Student: What surface does the binder cover on this target, the group-specific protein from Bacillaceae?

Target: MEQRRLHHIQNLAYDIMEKMNADSKEQDMEHMQKIIDYLSRAIGSLTDPTGKFSIDYVEEKVASAHYLLFQNEKKLYRKSFHI

Starting binder: MSKKELEVKEAVEELKARKAFVKVIRAALKALKSMATSPKILKQIEDLQEELEETSEEIDEIFVDVVAEILGGDKGYEEGKKELKKAKKELAKQ

Backbone model:
Amino acid sequence: MEQRRLHHIQNLAYDIMEKMNADSKEQDMEHMQKIIDYLSRAIGSLTDPTGKFSIDYVEEKVASAHYLLFQNEKKLYRKSFHI
Amino acid sequence: MSKKELEVKEAVEELKARKAFVKVIRAALKALKSMATSPKILKQIEDLQEELEETSEEIDEIFVDVVAEILGGDKGYEEGKKELKKAKKELAKQ
């Protein structure tokens, strides 16, 4: 079970890395801030001594950042090439 | 298997999961940094990159303390450090 989840999380990271290497266009400031907030929360949860670390929580935040990154890129792409 | 052995095994699995997430977040921050054009956003990303590396070190320290508490005794901390070194070698072989 945990091996499958780690594989899934690693694939999300690989997608992010590939996207950034292939496309370095500016993202919407609002989406950038949301992604930063998701990643900050994920980092904070990794060592929270008052709560239990949750793989589900960190996976959720990483997946949310991934989603916003790809959705925002599609949005910017269409505006750039449509009349 | 003893209760202590099971608890240490669970702690090792949790350590590996947390370190895998550190690797994922590191990659995401690097990618996000390449997209940043605002000085404010760039500063926030750089601050998170520093915090992530500090968090990675804290994960190691917390793991050692957890294993030391599980194993107990005068040498609990040294046993925790040995388990960390072993787990890091296993992670490096992935």

Tutor: It covers a largely hydrophobic face formed by several helices and their connecting loops. The binder's first helix lies across target I9, M17, L39 and F53, and its second follows target I36, I43 and T47. The structures and all effects on binding come from computational prediction, with nothing measured. Each trial mutates the reference, meaning the best binder so far.

Student: What does L48Y do to the starting binder?

Tutor: It is predicted to impair binding. L48, in the second helix, rests against target S40 and I43, whereas the tyrosine variant cannot be placed reliably on the target. The ring may be too bulky here.

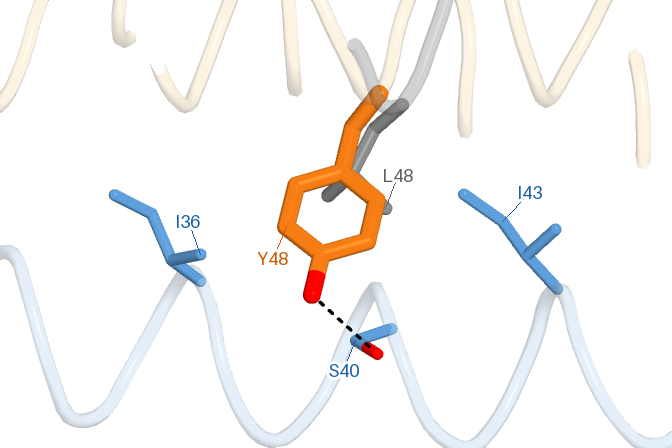
L48Y near target I36, S40 and I43, with the old side chain gray, the new one orange and target residues blue. Each close-up shows one of several predicted models, with close polar atoms joined by dashes; the discussion ignores those that don't recur across predictions.

Student: And L71D, further along that helix?

Tutor: Predicted binding is essentially unchanged. Neither leucine nor aspartate keeps a steady hold on the target, which probably explains why a new charge matters so little.

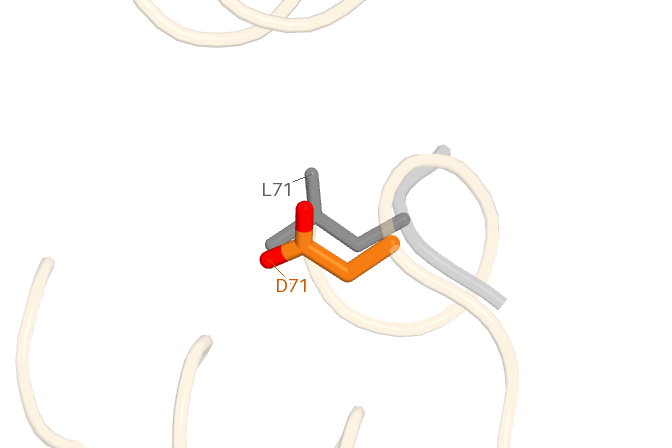
L71D, with the old binder overlaid on the new pose and no target residue close enough to draw.

Student: What about I25A in the first helix?

Tutor: This is a poorer predicted binder. I25 fits against target A42 and I43, and with alanine the binding arrangement becomes uncertain. A lone methyl group probably leaves hydrophobic space unfilled.

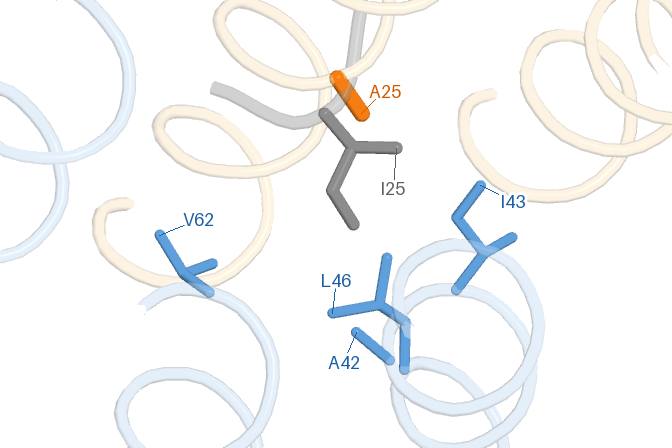
I25A beside target A42, I43, L46 and V62.

Student: How does R18V fare?

Tutor: It is predicted to weaken binding sharply. R18 lies along target L46 and F53 and hydrogen-bonds to the L46 backbone. With valine, no dependable complex emerges. It lacks both arginine's reach and its polar tip, and either loss could matter.

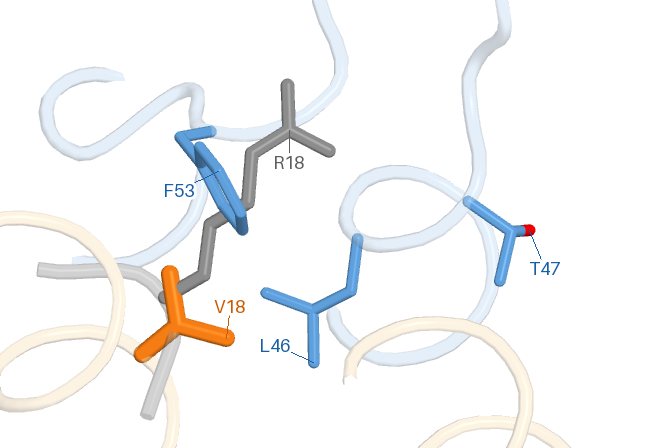
R18V beside target L46, T47 and F53.

Student: What happens with A31G?

Tutor: Predicted binding stays about level. Alanine only grazes target M20, as does glycine, so the methyl group seems to add little.

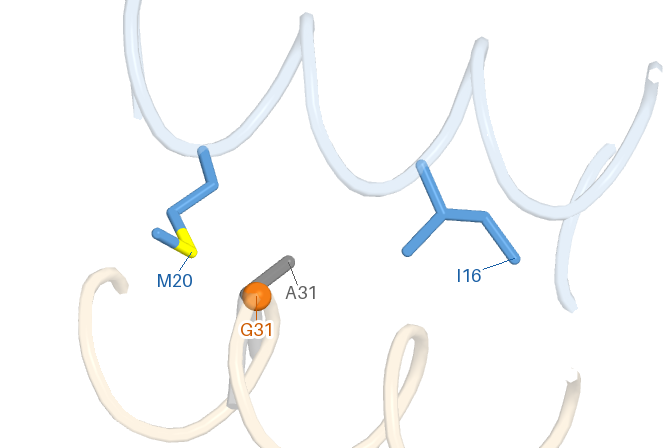
A31G near target I16 and M20.

Student: And reversing a charge with E51R?

Tutor: It makes no appreciable difference to predicted binding. E51 leans on target I43, while arginine instead hydrogen-bonds to target S40, including its backbone. Binder S38 also loses touch with target M29, so gains and losses may cancel. The starting binder remains the reference.

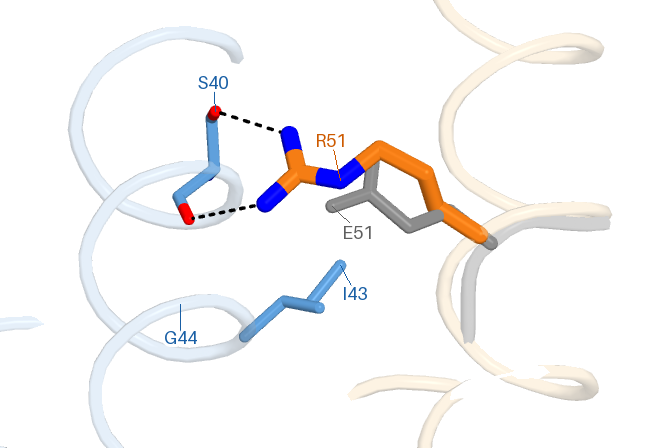
E51R near target S40, I43 and G44.

Student: What does A28Q do?

Tutor: It is predicted to improve binding greatly, and it becomes the reference. Alanine, in the first helix, touches target L39. Glutamine keeps that contact, reaches target I16 and L69, and hydrogen-bonds to the backbone of target V62. Binder A20, V24 and A27 also gain contacts with target I9, L12 and I16, respectively. The longer side chain seems to fill spare room while its amide finds a polar partner among hydrophobic residues.

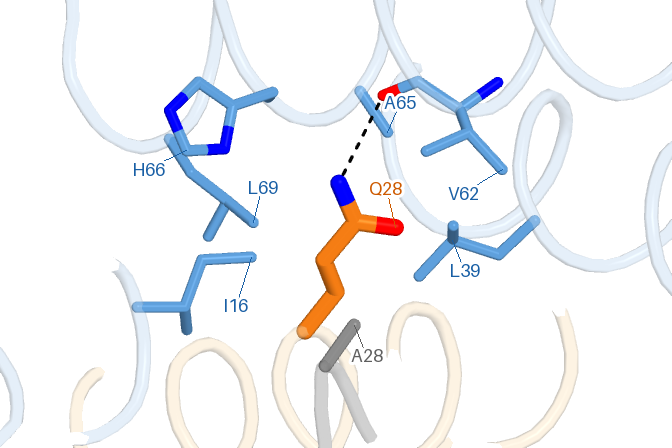
A28Q among target I16, L39, V62 and L69.

Student: With Q28 in place, what about A36V?

Tutor: The variant is a comparable predicted binder. In the loop between the helices, valine sits more firmly against target M32 than alanine does, and binder E13 and A17 pick up target M1. These additions bring no evident benefit.

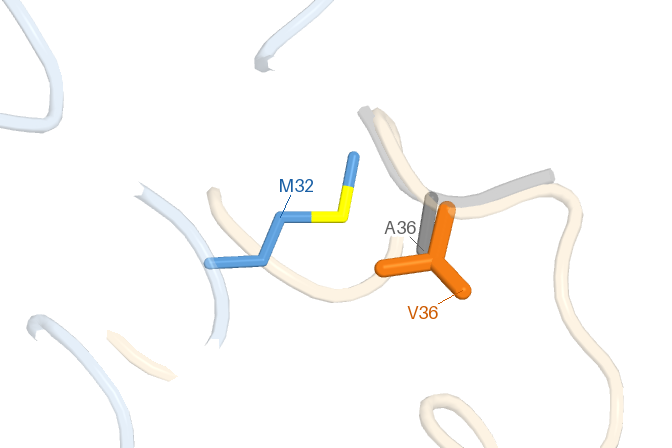
A36V beside target M32.

Student: How about I41T?

Tutor: Predicted binding holds steady. Early in the second helix, I41 nestles against target M29, M32 and I36, which the smaller threonine only brushes. Binder Q44 gains a hydrogen bond to target Q33, perhaps compensating, while binder Q94 loses one to target Y14.

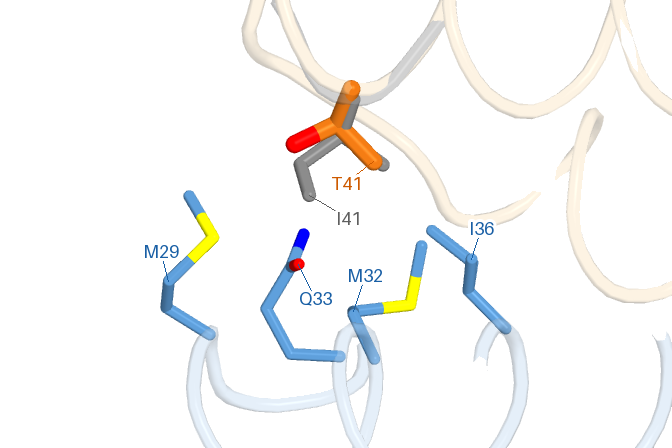
I41T near target M29, M32, Q33 and I36.

Student: What does L48I do?

Tutor: It leaves predicted binding much as it is. Leucine now touches target I36, S40 and I43, and isoleucine retains only I36. Together with the tyrosine result, this suggests that modest size matters more here than the exact contacts.

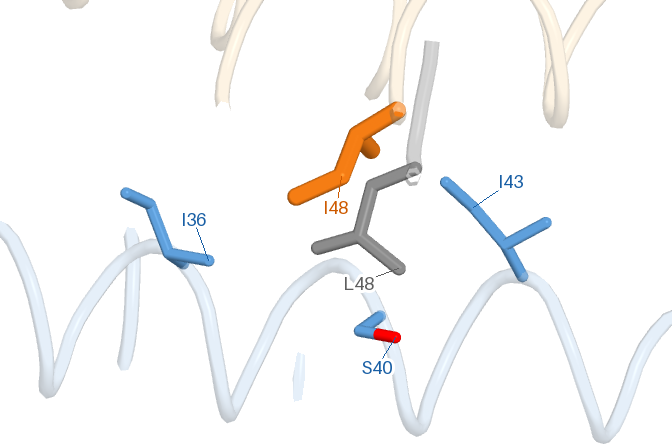
L48I beside target I36, S40 and I43.

Student: And F21N, in the first helix?

Tutor: Binding is predicted to weaken. The F21 ring sits among target I9, L46, I55, V58, E59 and V62, and asparagine keeps only V58. Binder V24 and A27 lose contacts too, although R18 gains target I55. A small polar group appears to be a poor filling for this mostly hydrophobic pocket.

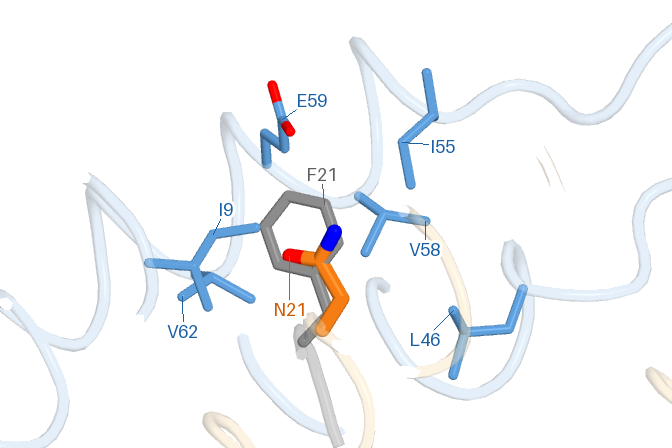
F21N among target I9, L46, I55, V58, E59 and V62.

Student: What comes of M35Y?

Tutor: It is neither a better nor a poorer predicted binder. At the end of the first helix, methionine meets target Q27, M32 and L69. Tyrosine keeps the hydrophobic partners, M32 and L69, which may be enough.

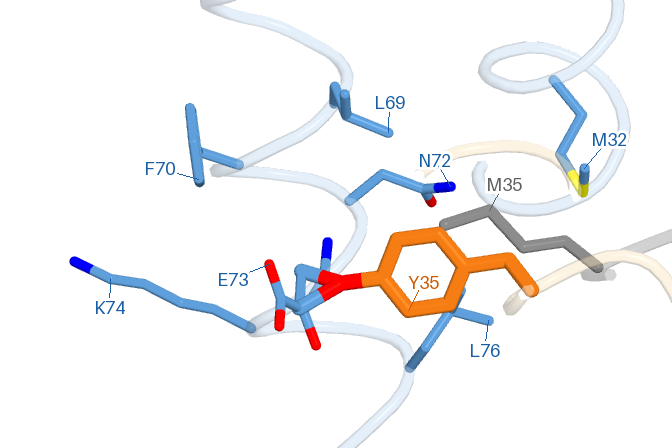
M35Y near target M32, L69 and F70.

Student: What about Q94G, at the binder's C-terminus?

Tutor: Predicted binding hardly moves. Q94 hydrogen-bonds to target Q10 and, through its own backbone, to target Y14. Glycine merely skims both, so these bonds seem dispensable, perhaps because chain ends are often mobile.

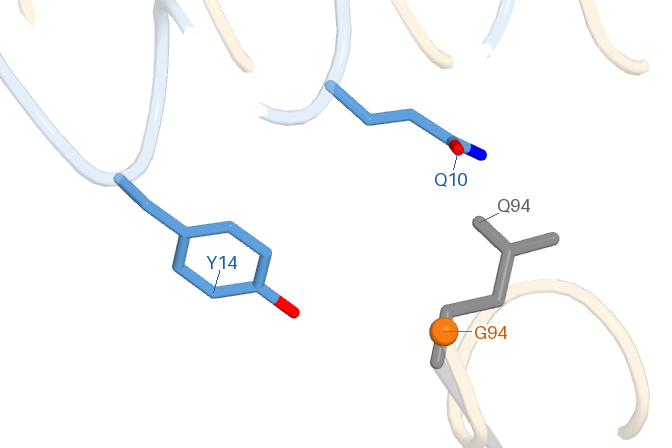
Q94G near target Q10 and Y14.

Student: How does F21K turn out?

Tutor: It gives a far poorer predicted binder. The ring's contacts around target I9, L46 and V58 are gone, and the binder has no trustworthy placement. As with asparagine, the aromatic surface is lost, and burying a charge would probably add a further cost.

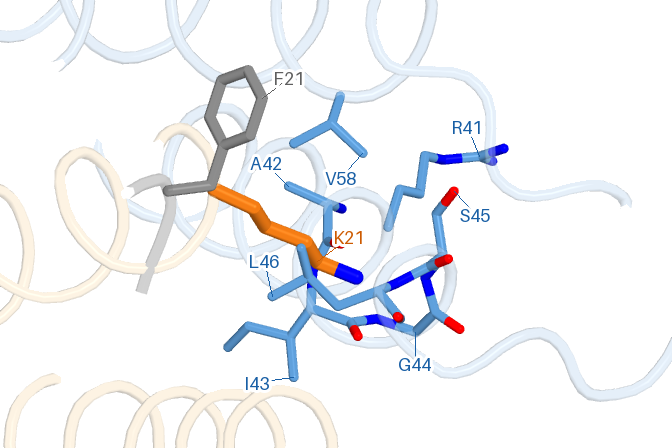
F21K overlaid on the earlier design's pose, with target A42, I43, L46 and V58 among the residues drawn.

Student: And Q94H?

Tutor: No real change in binding is predicted. Histidine gives up glutamine's hydrogen bonds and lightly touches target H7 and Q10. Like glycine, it suggests that little depends on this position.

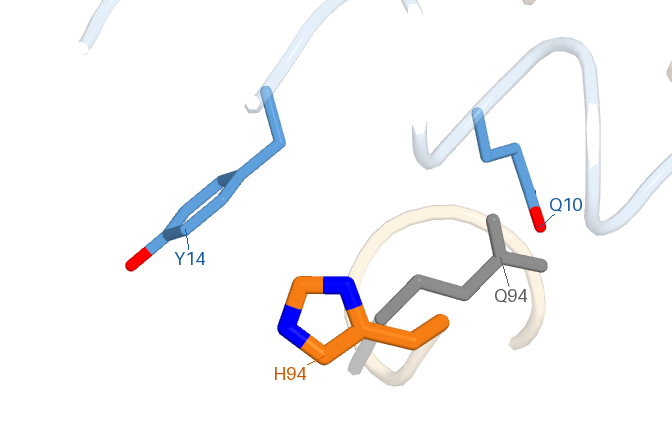
Q94H near target Q10 and Y14.

Student: What does K16R do?

Tutor: Predicted binding is about the same. Lysine, in the first helix, rests on target L6, while arginine finds no lasting partner. That contact appears to be peripheral.

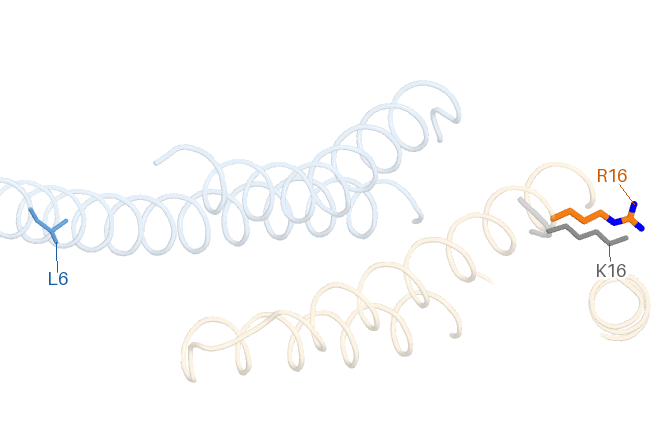
K16R near target L6.

Student: What about E58I?

Tutor: The effect on predicted binding is negligible. Glutamate and isoleucine both lie against target T47, though neighboring binder I59 loses its contact there. The charge seems unnecessary. The reference still carries only A28Q.

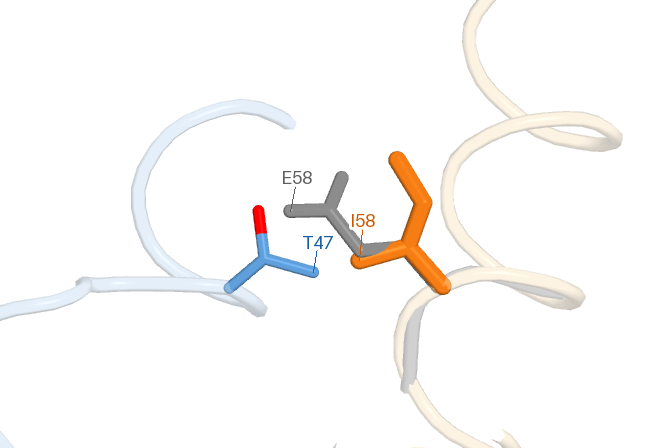
E58I beside target T47, with the old binder overlaid on the new pose.

Student: What happens with L32Y?

Tutor: This mutation is predicted to strengthen binding, and it joins A28Q in the reference. Binder L32 contacts target M32, I35 and L69. Tyrosine trades M32 for L39 and hydrogen-bonds to the backbone of target A65. Further away, binder E14 and R18 gain hydrogen bonds to target T50 and the D48 backbone, while Q28 loses target L69 and I59 loses target T47. The ring plausibly suits the hydrophobic surroundings while its hydroxyl anchors it, though the distant changes may contribute.

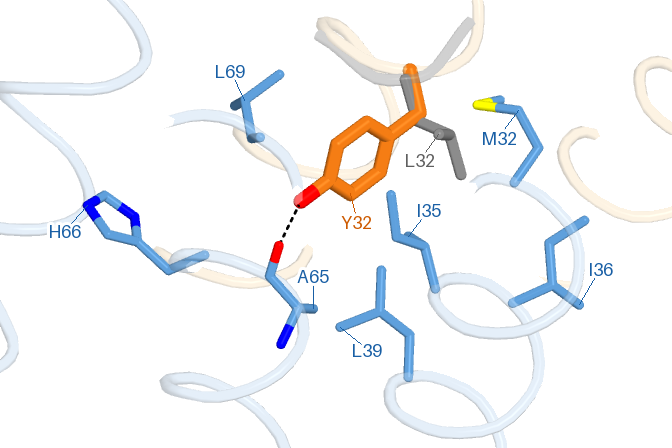
L32Y among target M32, I35, L39, A65 and L69.

Student: And I45T, in the second helix?

Tutor: It is predicted to impair binding severely. I45 presses against target I36, which threonine scarcely reaches. The bonds to target T50 and D48 disappear, as does binder A17's contact with target I55, although binder R18, Q28 and Y32 gain other contacts. The small local loss hardly explains so large an effect, but isoleucine may help hold the whole binder in position.

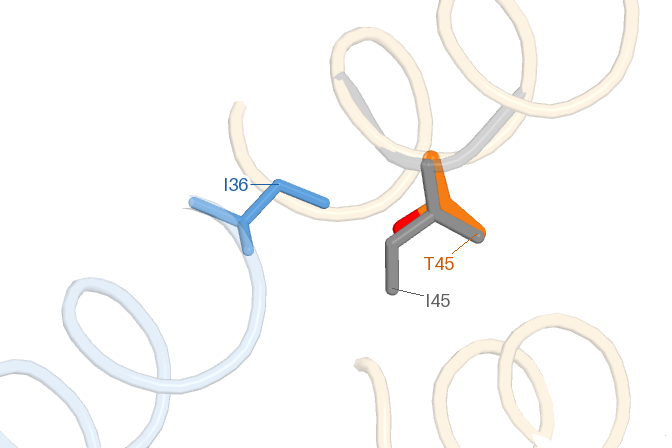
I45T beside target I36, with the old binder overlaid on the new pose.

Student: Which design is best overall?

Tutor: The one carrying A28Q and L32Y. It is a far better predicted binder than the start, and its interface is modelled with confidence.

Final binder: MSKKELEVKEAVEELKARKAFVKVIRAQLKAYKSMATSPKILKQIEDLQEELEETSEEIDEIFVDVVAEILGGDKGYEEGKKELKKAKKELAKQ

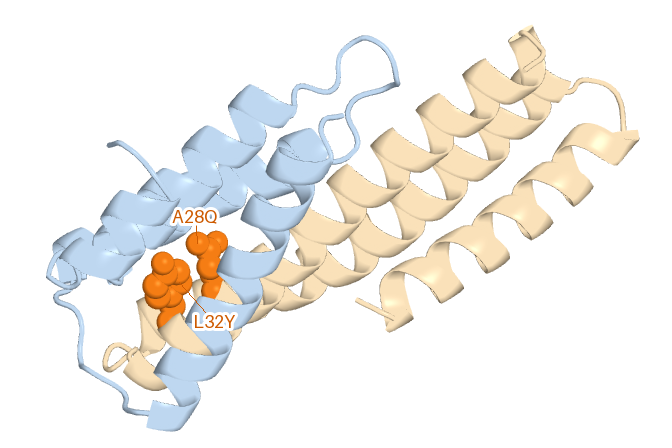
The final complex, with the target pale blue, the binder pale orange and the side chains that differ from the start as orange spheres.

Student: So what does this target want from a binder?

Tutor: The predictions favor a hydrophobic core supported by hydrogen bonds to the target's backbone. On the binder's first helix, that means a large nonpolar group like F21 in the pocket around target I9, I55 and V58, and an aliphatic one like I25 against target I43. They also favor side chains that combine close packing with a polar tip: R18 reaching the backbone of target L46 and D48, Q28 that of V62, and Y32 that of A65. On the second helix, they favor isoleucine at 45 against target I36, and leucine or isoleucine at 48.

Binder positions 16, 31, 35, 36, 41, 51, 58, 71 and 94 tolerate the substitutions tried, and new contacts there bring no predicted gain. What the predictions disfavor is shortening R18 or I25, putting a polar or charged residue at 21, replacing I45 with a smaller polar one, or placing a bulky ring at 48.